Side-chain swaps in a minibinder against a staphylococcal nuclease-related protein

The target was a nuclease-related domain-containing protein from Staphylococcus.

Target sequence: MYDLKEPRQIDHMVICDYGIYIFETKYWEGDIYYNISKESLKDTKHELLNRYIFYKQDENEHQTFVLKLNDNGEIEYRNNGNPYKQIFKTMKILNDFLDNQYFINSIIYFNYHNDKYHFIDGTAKNNGIVGVNQKENLYNLLKNRMESFNFEKLKEQQIEYLEQKFKNYKYNLTHRR

Starting binder sequence: MKLTREEKIEVRILATIKFLELAYDLEKFLDEELRERILKSFRDRVNEEFPLPVVFFDFRRRR

A model of the two together, with the target as the first chain:
Amino acid sequence: MYDLKEPRQIDHMVICDYGIYIFETKYWEGDIYYNISKESLKDTKHELLNRYIFYKQDENEHQTFVLKLNDNGEIEYRNNGNPYKQIFKTMKILNDFLDNQYFINSIIYFNYHNDKYHFIDGTAKNNGIVGVNQKENLYNLLKNRMESFNFEKLKEQQIEYLEQKFKNYKYNLTHRR
Amino acid sequence: MKLTREEKIEVRILATIKFLELAYDLEKFLDEELRERILKSFRDRVNEEFPLPVVFFDFRRRR
Repeated sequence: MYDLKEPRQIDHMVICDYGIYIFETKYWEGDIYYNISKESLKDTKHELLNRYIFYKQDENEHQTFVLKLNDNGEIEYRNNGNPYKQIFKTMKILNDFLDNQYFINSIIYFNYHNDKYHFIDGTAKNNGIVGVNQKENLYNLLKNRMESFNFEKLKEQQIEYLEQKFKNYKYNLTHRR
Repeated sequence: MKLTREEKIEVRILATIKFLELAYDLEKFLDEELRERILKSFRDRVNEEFPLPVVFFDFRRRR
């Protein structure tokens, strides 16, 4: 059961002739291990994390977690759920809402800038959901998606239709109850 | 004035990023009604200057 009082799985949507883009923005501070599985870390310098993070879990299970070294030299670990799985669920709901007629690009934007922190992406499948940190990487992602767009562009009538459809969706969310 | 394909893509990218930055910055200081009004003005200005529509939605609520 969804708690509609909790933060939404998306924050923003942009619709243009190059498609539909949904965004979830996170402001997490630290080294972000995004959508990582035991296989993702195999044969990497991060493999030692497997024994501590994936203890008793399926080898195929993906997690997102943050590691930060605090001022006392202690390692802080945080796991607030996997944004990939959360936005995937939202994407499926929106696909049903649009009768599966439109491709939805789903982006998790980790918007905390500090050059000392790392972003490690364990995602193997290309299914339209991408996690990026830093503004430059978001720019490059959007550029790649729009430049490689090989389908018929959305026409003005389609964009207007989508706008009206999502205005009604937003109204229902805002005025529920 | 006609834009090349690359220029059209660049406009969409920059408008998208600026929308996200603006929405985030406004959330910290403004209530939802004023934020929506300013974001609408940004969208309208972008669409007036460029011939292809871009639609922006802000689904966040006041914290």

All structures and binding effects described here were predicted by computation, and none was measured.

The first mutant combined I13A and P53K. Binder Ile13, in the first helix, had packed against target Tyr139, Leu142 and Lys143, and Pro53, in a loop, against target Glu156 and Ile159. The mutant ranked higher than the start and became the best design so far. Ala13 touched only Tyr139, while binder Glu10 gained a salt bridge to Lys143. Lys53 kept the proline's partners. Alanine may have made room for Lys143, and lysine may have suited its acidic surroundings, but neither swap was tested alone.

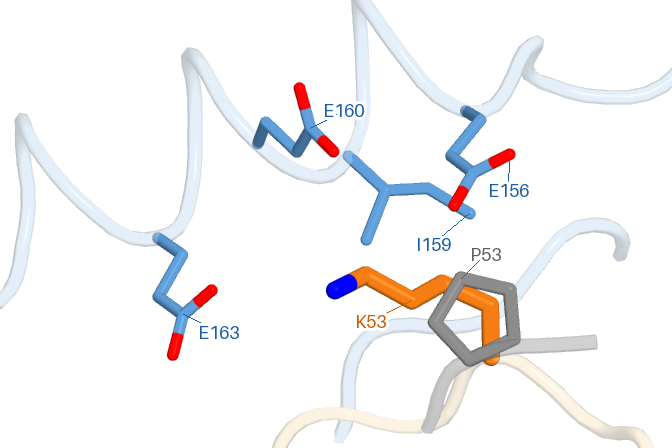
P53K, with the old side chain in gray, the new one in orange, and target Glu156, Ile159, Glu160 and Glu163 in blue. These views use one predicted model apiece and draw its polar contacts as dashes; some don't hold up in repeat predictions, and the text doesn't count them.

L14R replaced a first-helix leucine that had only grazed target Tyr139. Predicted affinity decreased, and the swap was dropped. Arg14 formed a salt bridge with target Glu136, but binder Glu10 lost its bridge to Lys143, so the long, charged side chain may have unsettled neighbouring contacts.

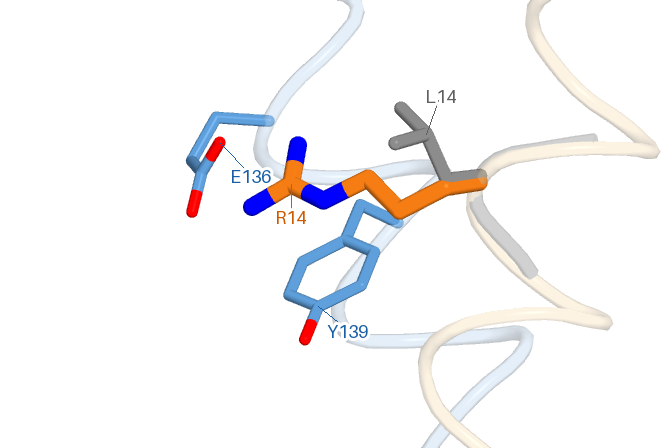
L14R beside target Glu136 and Tyr139.

K18E and F19Y came next. Binder Lys18 had lain near the like-charged target Lys135, and Phe19 against target His12. The modelled interface deteriorated sharply, and neither swap was kept. Glu18 found no stable partner, Tyr19 stayed on His12, and binder Glu21 lost its salt bridge to Lys135. The added hydroxyl may have fitted poorly, although the two effects could not be separated.

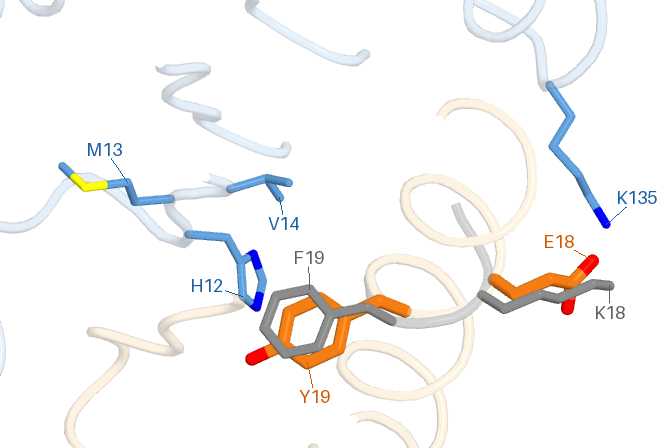
K18E and F19Y with target His12, Met13, Val14 and Lys135.

A13N was paired with D58W. Binder Ala13 had touched target Tyr139, while Asp58, in the binder's strand, had packed against and hydrogen-bonded to target His12. The result was a large predicted loss, and the pair was discarded. Asn13 still touched Tyr139, but Trp58 lost both interactions with His12. Either the missing hydrogen bond or a polar amide in a largely hydrophobic patch could have been responsible.

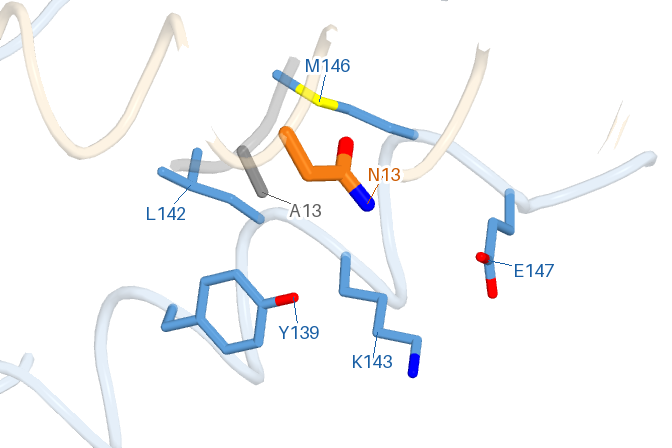
A13N among target Tyr139, Leu142, Lys143, Met146 and Glu147.

R12Y changed a first-helix arginine that had packed against target Cys16, Tyr18 and Met146 and formed a salt bridge with Asp17. Predicted affinity increased, making this mutant the best design so far. Tyr12 retained the packing partners and hydrogen-bonded to Asp17, and binder Arg5 gained hydrogen bonds to the backbone of target Met146 and Glu147. The ring probably filled this partly hydrophobic site better, while its hydroxyl still satisfied the aspartate.

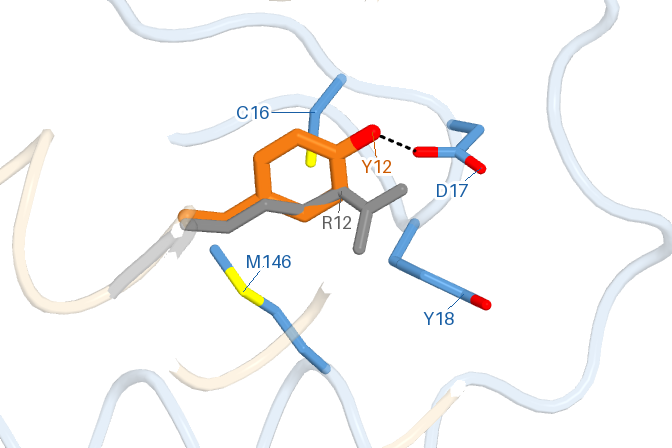
R12Y with target Cys16, Asp17, Tyr18 and Met146.

The next mutant carried E36N and F57L. Binder Glu36, in the second helix, had formed a salt bridge with target Lys170, and the strand residue Phe57 had packed against target Met13, Glu163, Phe166 and Lys167. The ranking hardly moved, so neither was adopted. Asn36 had no lasting contact, and Leu57 reached only Met13 and Lys167 but kept the backbone hydrogen bond to Met13. Both the bridge and the ring appeared dispensable.

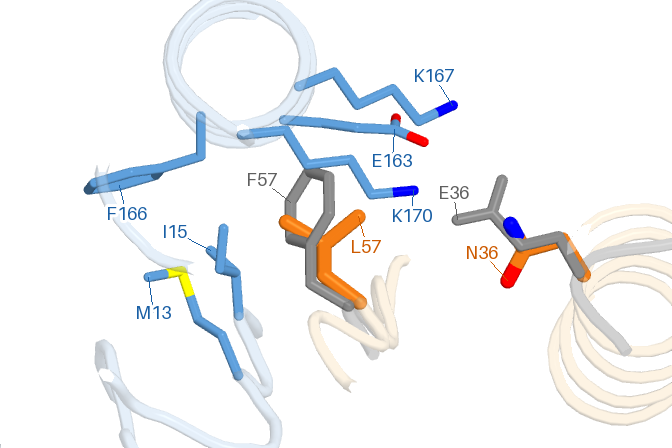
E36N and F57L with target Met13, Glu163, Phe166, Lys167 and Lys170.

R61K altered the binder's tail, where arginine had touched target Thr174 and hydrogen-bonded to the backbone of Leu173. It was expected neither to help nor to hurt and was set aside. Lys61 merely brushed Thr174, suggesting that these peripheral contacts contributed little.

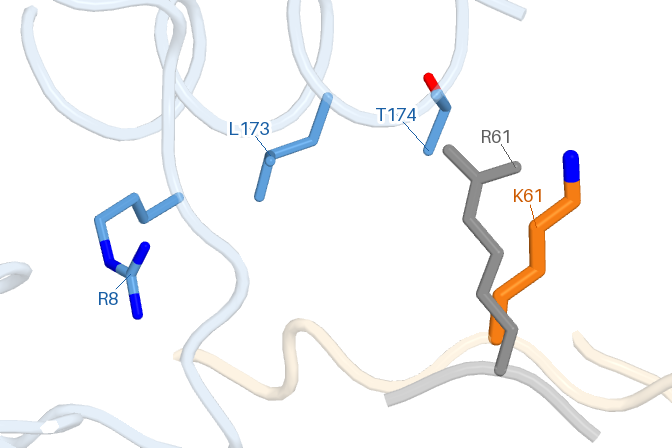
R61K near target Arg8, Leu173 and Thr174.

F57L was then tried alone, removing the ring that lay against target Met13, Glu163, Phe166 and Lys167. Predicted affinity held steady, and phenylalanine stayed. Leucine again preserved the backbone bond to Met13, which may have mattered more than side-chain size.

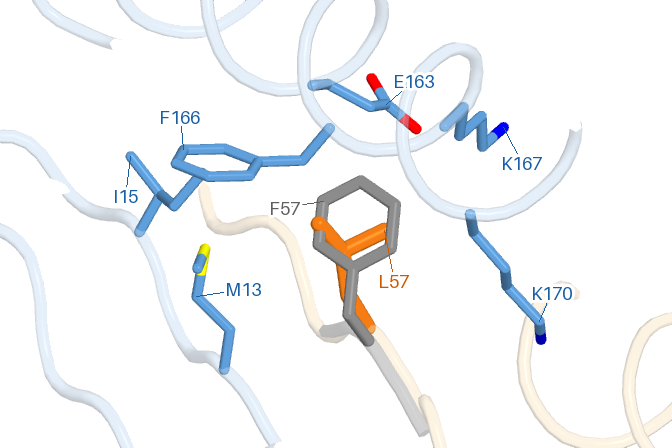
F57L among target Met13, Glu163, Phe166 and Lys167.

E36R and F57S reversed the charge facing target Lys170 and removed the same ring. This mutant ranked level with the best design so far and was not retained. Arg36 made no persistent contact, and Ser57 touched only Met13, with the backbone bond intact. Strand pairing apparently survived even a small polar residue here.

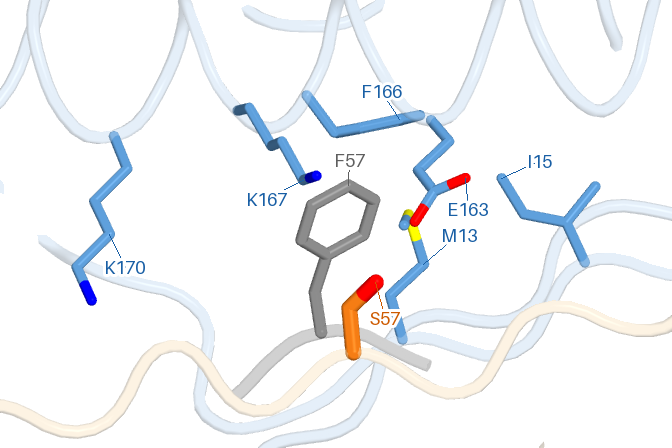
F57S with target Met13, Glu163, Phe166 and Lys167.

I9E and F56E introduced two acids. Binder Ile9, in the first helix, had packed against target Tyr18, Lys143, Met146 and Glu147, and Phe56, in the strand, against target Val14. The mutant ranked far lower and was rejected. Glu9 lost Lys143 and sat near the like-charged Glu147, while Glu56 remained against Val14. Repulsion and the burial of charge against hydrophobic surface were plausible causes, with each swap's share unknown.

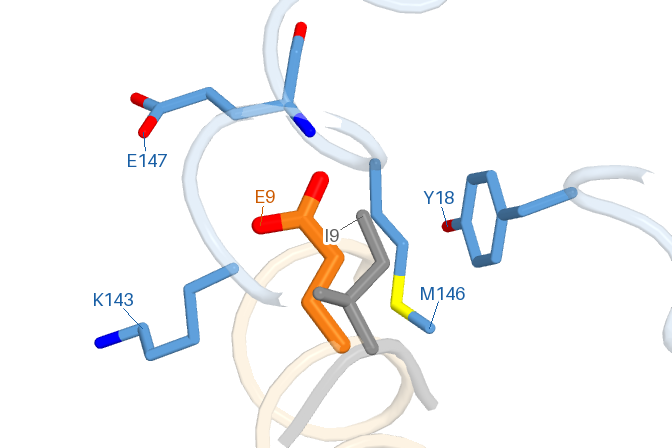
I9E among target Tyr18, Lys143, Met146 and Glu147.

A23S added a hydroxyl to a first-helix residue resting on target His12. The modelled interface was about as good as before, and alanine remained. Ser23 hydrogen-bonded to His12, a bond that perhaps only repaid the cost of stripping water from the hydroxyl.

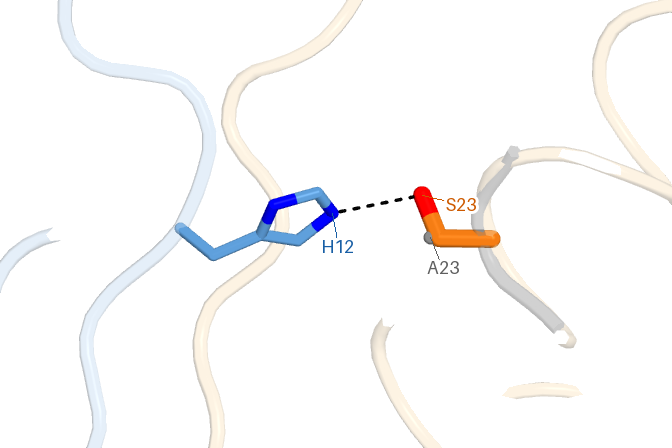
A23S beside target His12.

E10M removed the binder glutamate that formed a salt bridge with target Lys143. There was no clear predicted gain or loss, and the swap was left out. Met10 made only glancing contact with target Tyr139. The bridge thus seemed to be worth little, which also weakened it as an explanation for the I13A/P53K and L14R outcomes.

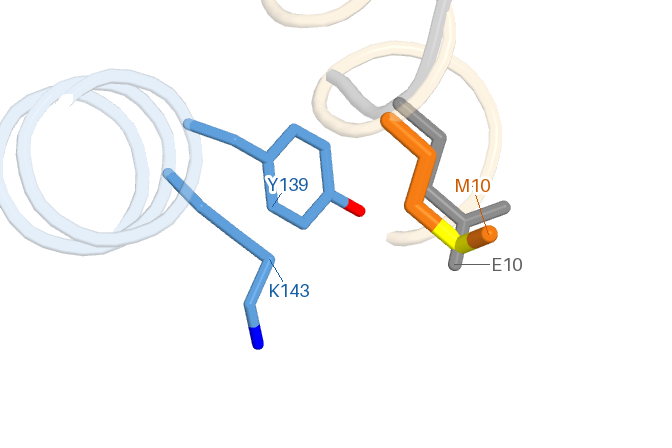
E10M near target Tyr139 and Lys143.

F57W enlarged the ring lying against target Met13, Glu163, Phe166 and Lys167. Predicted affinity was essentially unchanged, so the swap was not taken up. Trp57 kept the backbone bond to Met13 but packed only against the other three. Extra bulk seemed to offer nothing at this tolerant position.

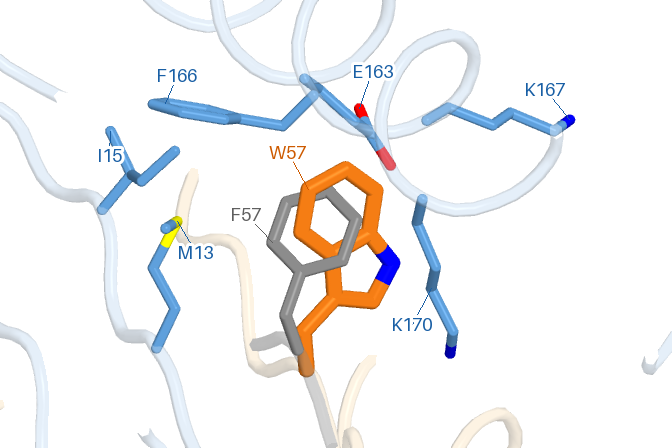
F57W with target Met13, Glu163, Phe166 and Lys167.

R5E was combined with V55F. Binder Arg5 had packed against target Tyr18 and Glu147 and bonded to the backbone of Met146 and Glu147. Val55, in the strand, had paired with target Ile15 and touched Glu163. The mutant ranked about the same and went no further. Glu5 hydrogen-bonded to Tyr18 and formed a salt bridge with target Lys153, while Phe55 kept its pairing and reached target Ile159. New contacts may have offset those lost.

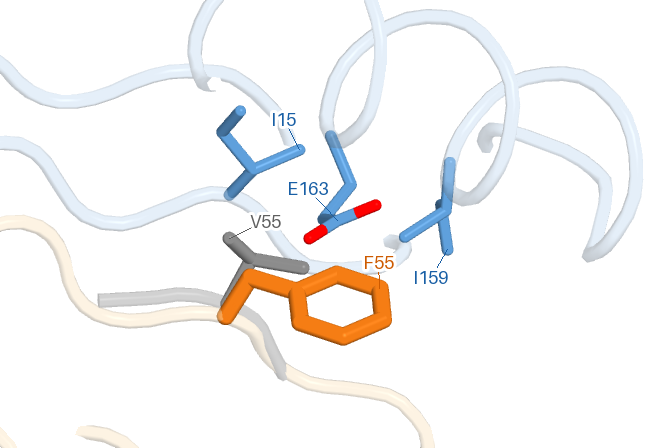
V55F with target Ile15, Ile159 and Glu163.

F59I changed the residue just beyond the binder's strand, where phenylalanine had packed against target Ile10, Asp11, His12, Met13 and Lys170. This swap was expected to hurt severely and was abandoned. Ile59 kept the backbone hydrogen bond to Asp11 but none of the packing, and binder Asp58 lost its hydrogen bond to His12. The flat ring probably anchored this end of the strand in a way that the shorter, branched isoleucine could not.

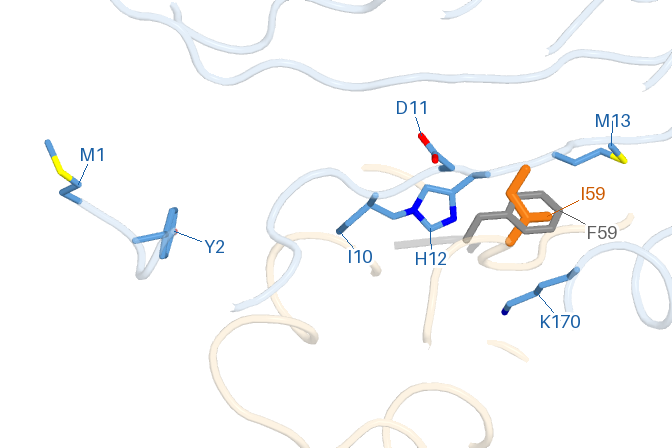
F59I among target Ile10, Asp11, His12, Met13 and Lys170.

Y24E and E36N altered binder Tyr24, a first-helix residue resting against target Tyr27, and Glu36, the partner of target Lys170. The modelled interface neither improved nor deteriorated appreciably, and both were passed over. Glu24 still touched Tyr27 and added a hydrogen bond, perhaps compensating for the ring, while Asn36 scarcely reached Lys170.

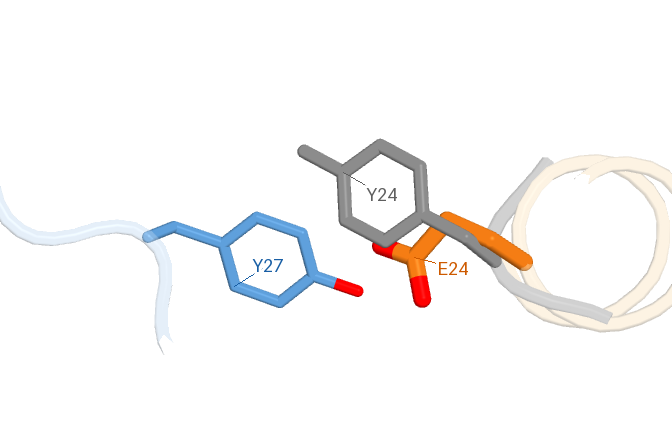
Y24E beside target Tyr27.

L14A and F56A trimmed binder Leu14, which by then packed against target Tyr139, and Phe56, which lay on target Val14. Predicted affinity stayed similar, and the larger residues were kept. Both alanines made only faint contact. Bulk therefore seemed unnecessary at either site, and the earlier losses involving these positions more likely arose from the charged residues introduced.

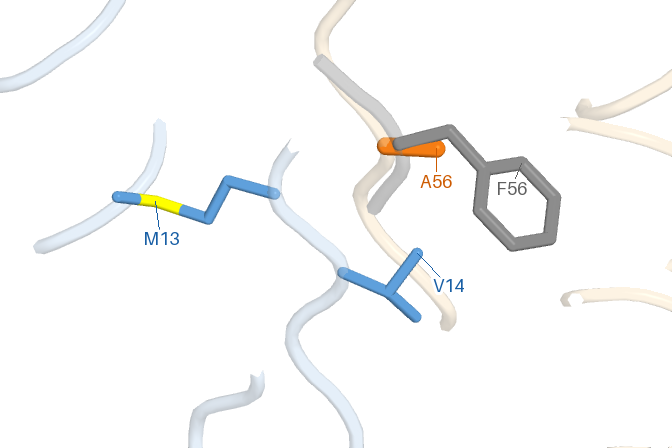
F56A near target Met13 and Val14.

E21G removed the first-helix glutamate that formed a salt bridge with target Lys135. The ranking was little changed, and the swap was not carried forward. Gly21 had no regular partner, so losing this bridge was unlikely to explain the K18E/F19Y result.

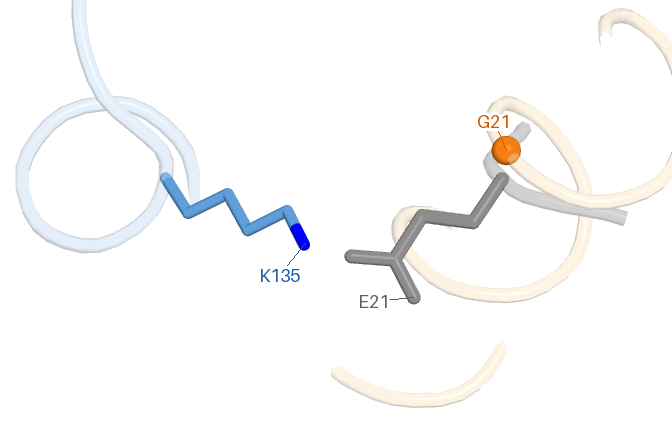
E21G near target Lys135.

The best design overall carried R12Y, I13A and P53K. It ranked far higher than the start, and its interface was modelled with confidence.

Final binder sequence: MKLTREEKIEVYALATIKFLELAYDLEKFLDEELRERILKSFRDRVNEEFPLKVVFFDFRRRR

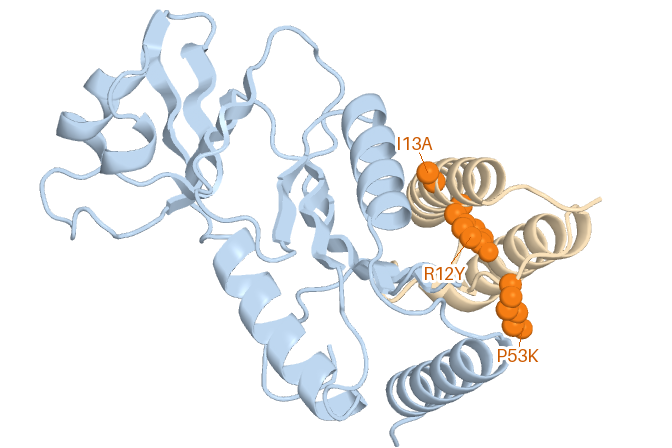
The final complex, with the target in pale blue, the binder in pale orange and the side chains that differ from the start as orange spheres.

The predictions favored a binder that laid a helix along the target's Tyr139 to Glu147 surface and paired a strand with target Met13 and Ile15, continuing to Asp11. The best-supported side chains were binder Phe59, an aromatic anchor against target Ile10 to Met13, and Tyr12, a ring against target Tyr18 and Met146 that could also hydrogen-bond to Asp17. Evidence from double swaps pointed less firmly to a hydrophobic residue at binder position 9, alanine at 13, phenylalanine at 19, lysine at 53 and aspartate at 58. Position 57 accepted small and large side chains with its backbone pairing intact, and the salt bridges of binder Glu10, Glu21 and Glu36 each appeared optional. The predictions argued against isoleucine at 59 and arginine at 14, and against the pairs I9E/F56E, K18E/F19Y and A13N/D58W, each of which put a more polar group against a largely hydrophobic or aromatic part of the target.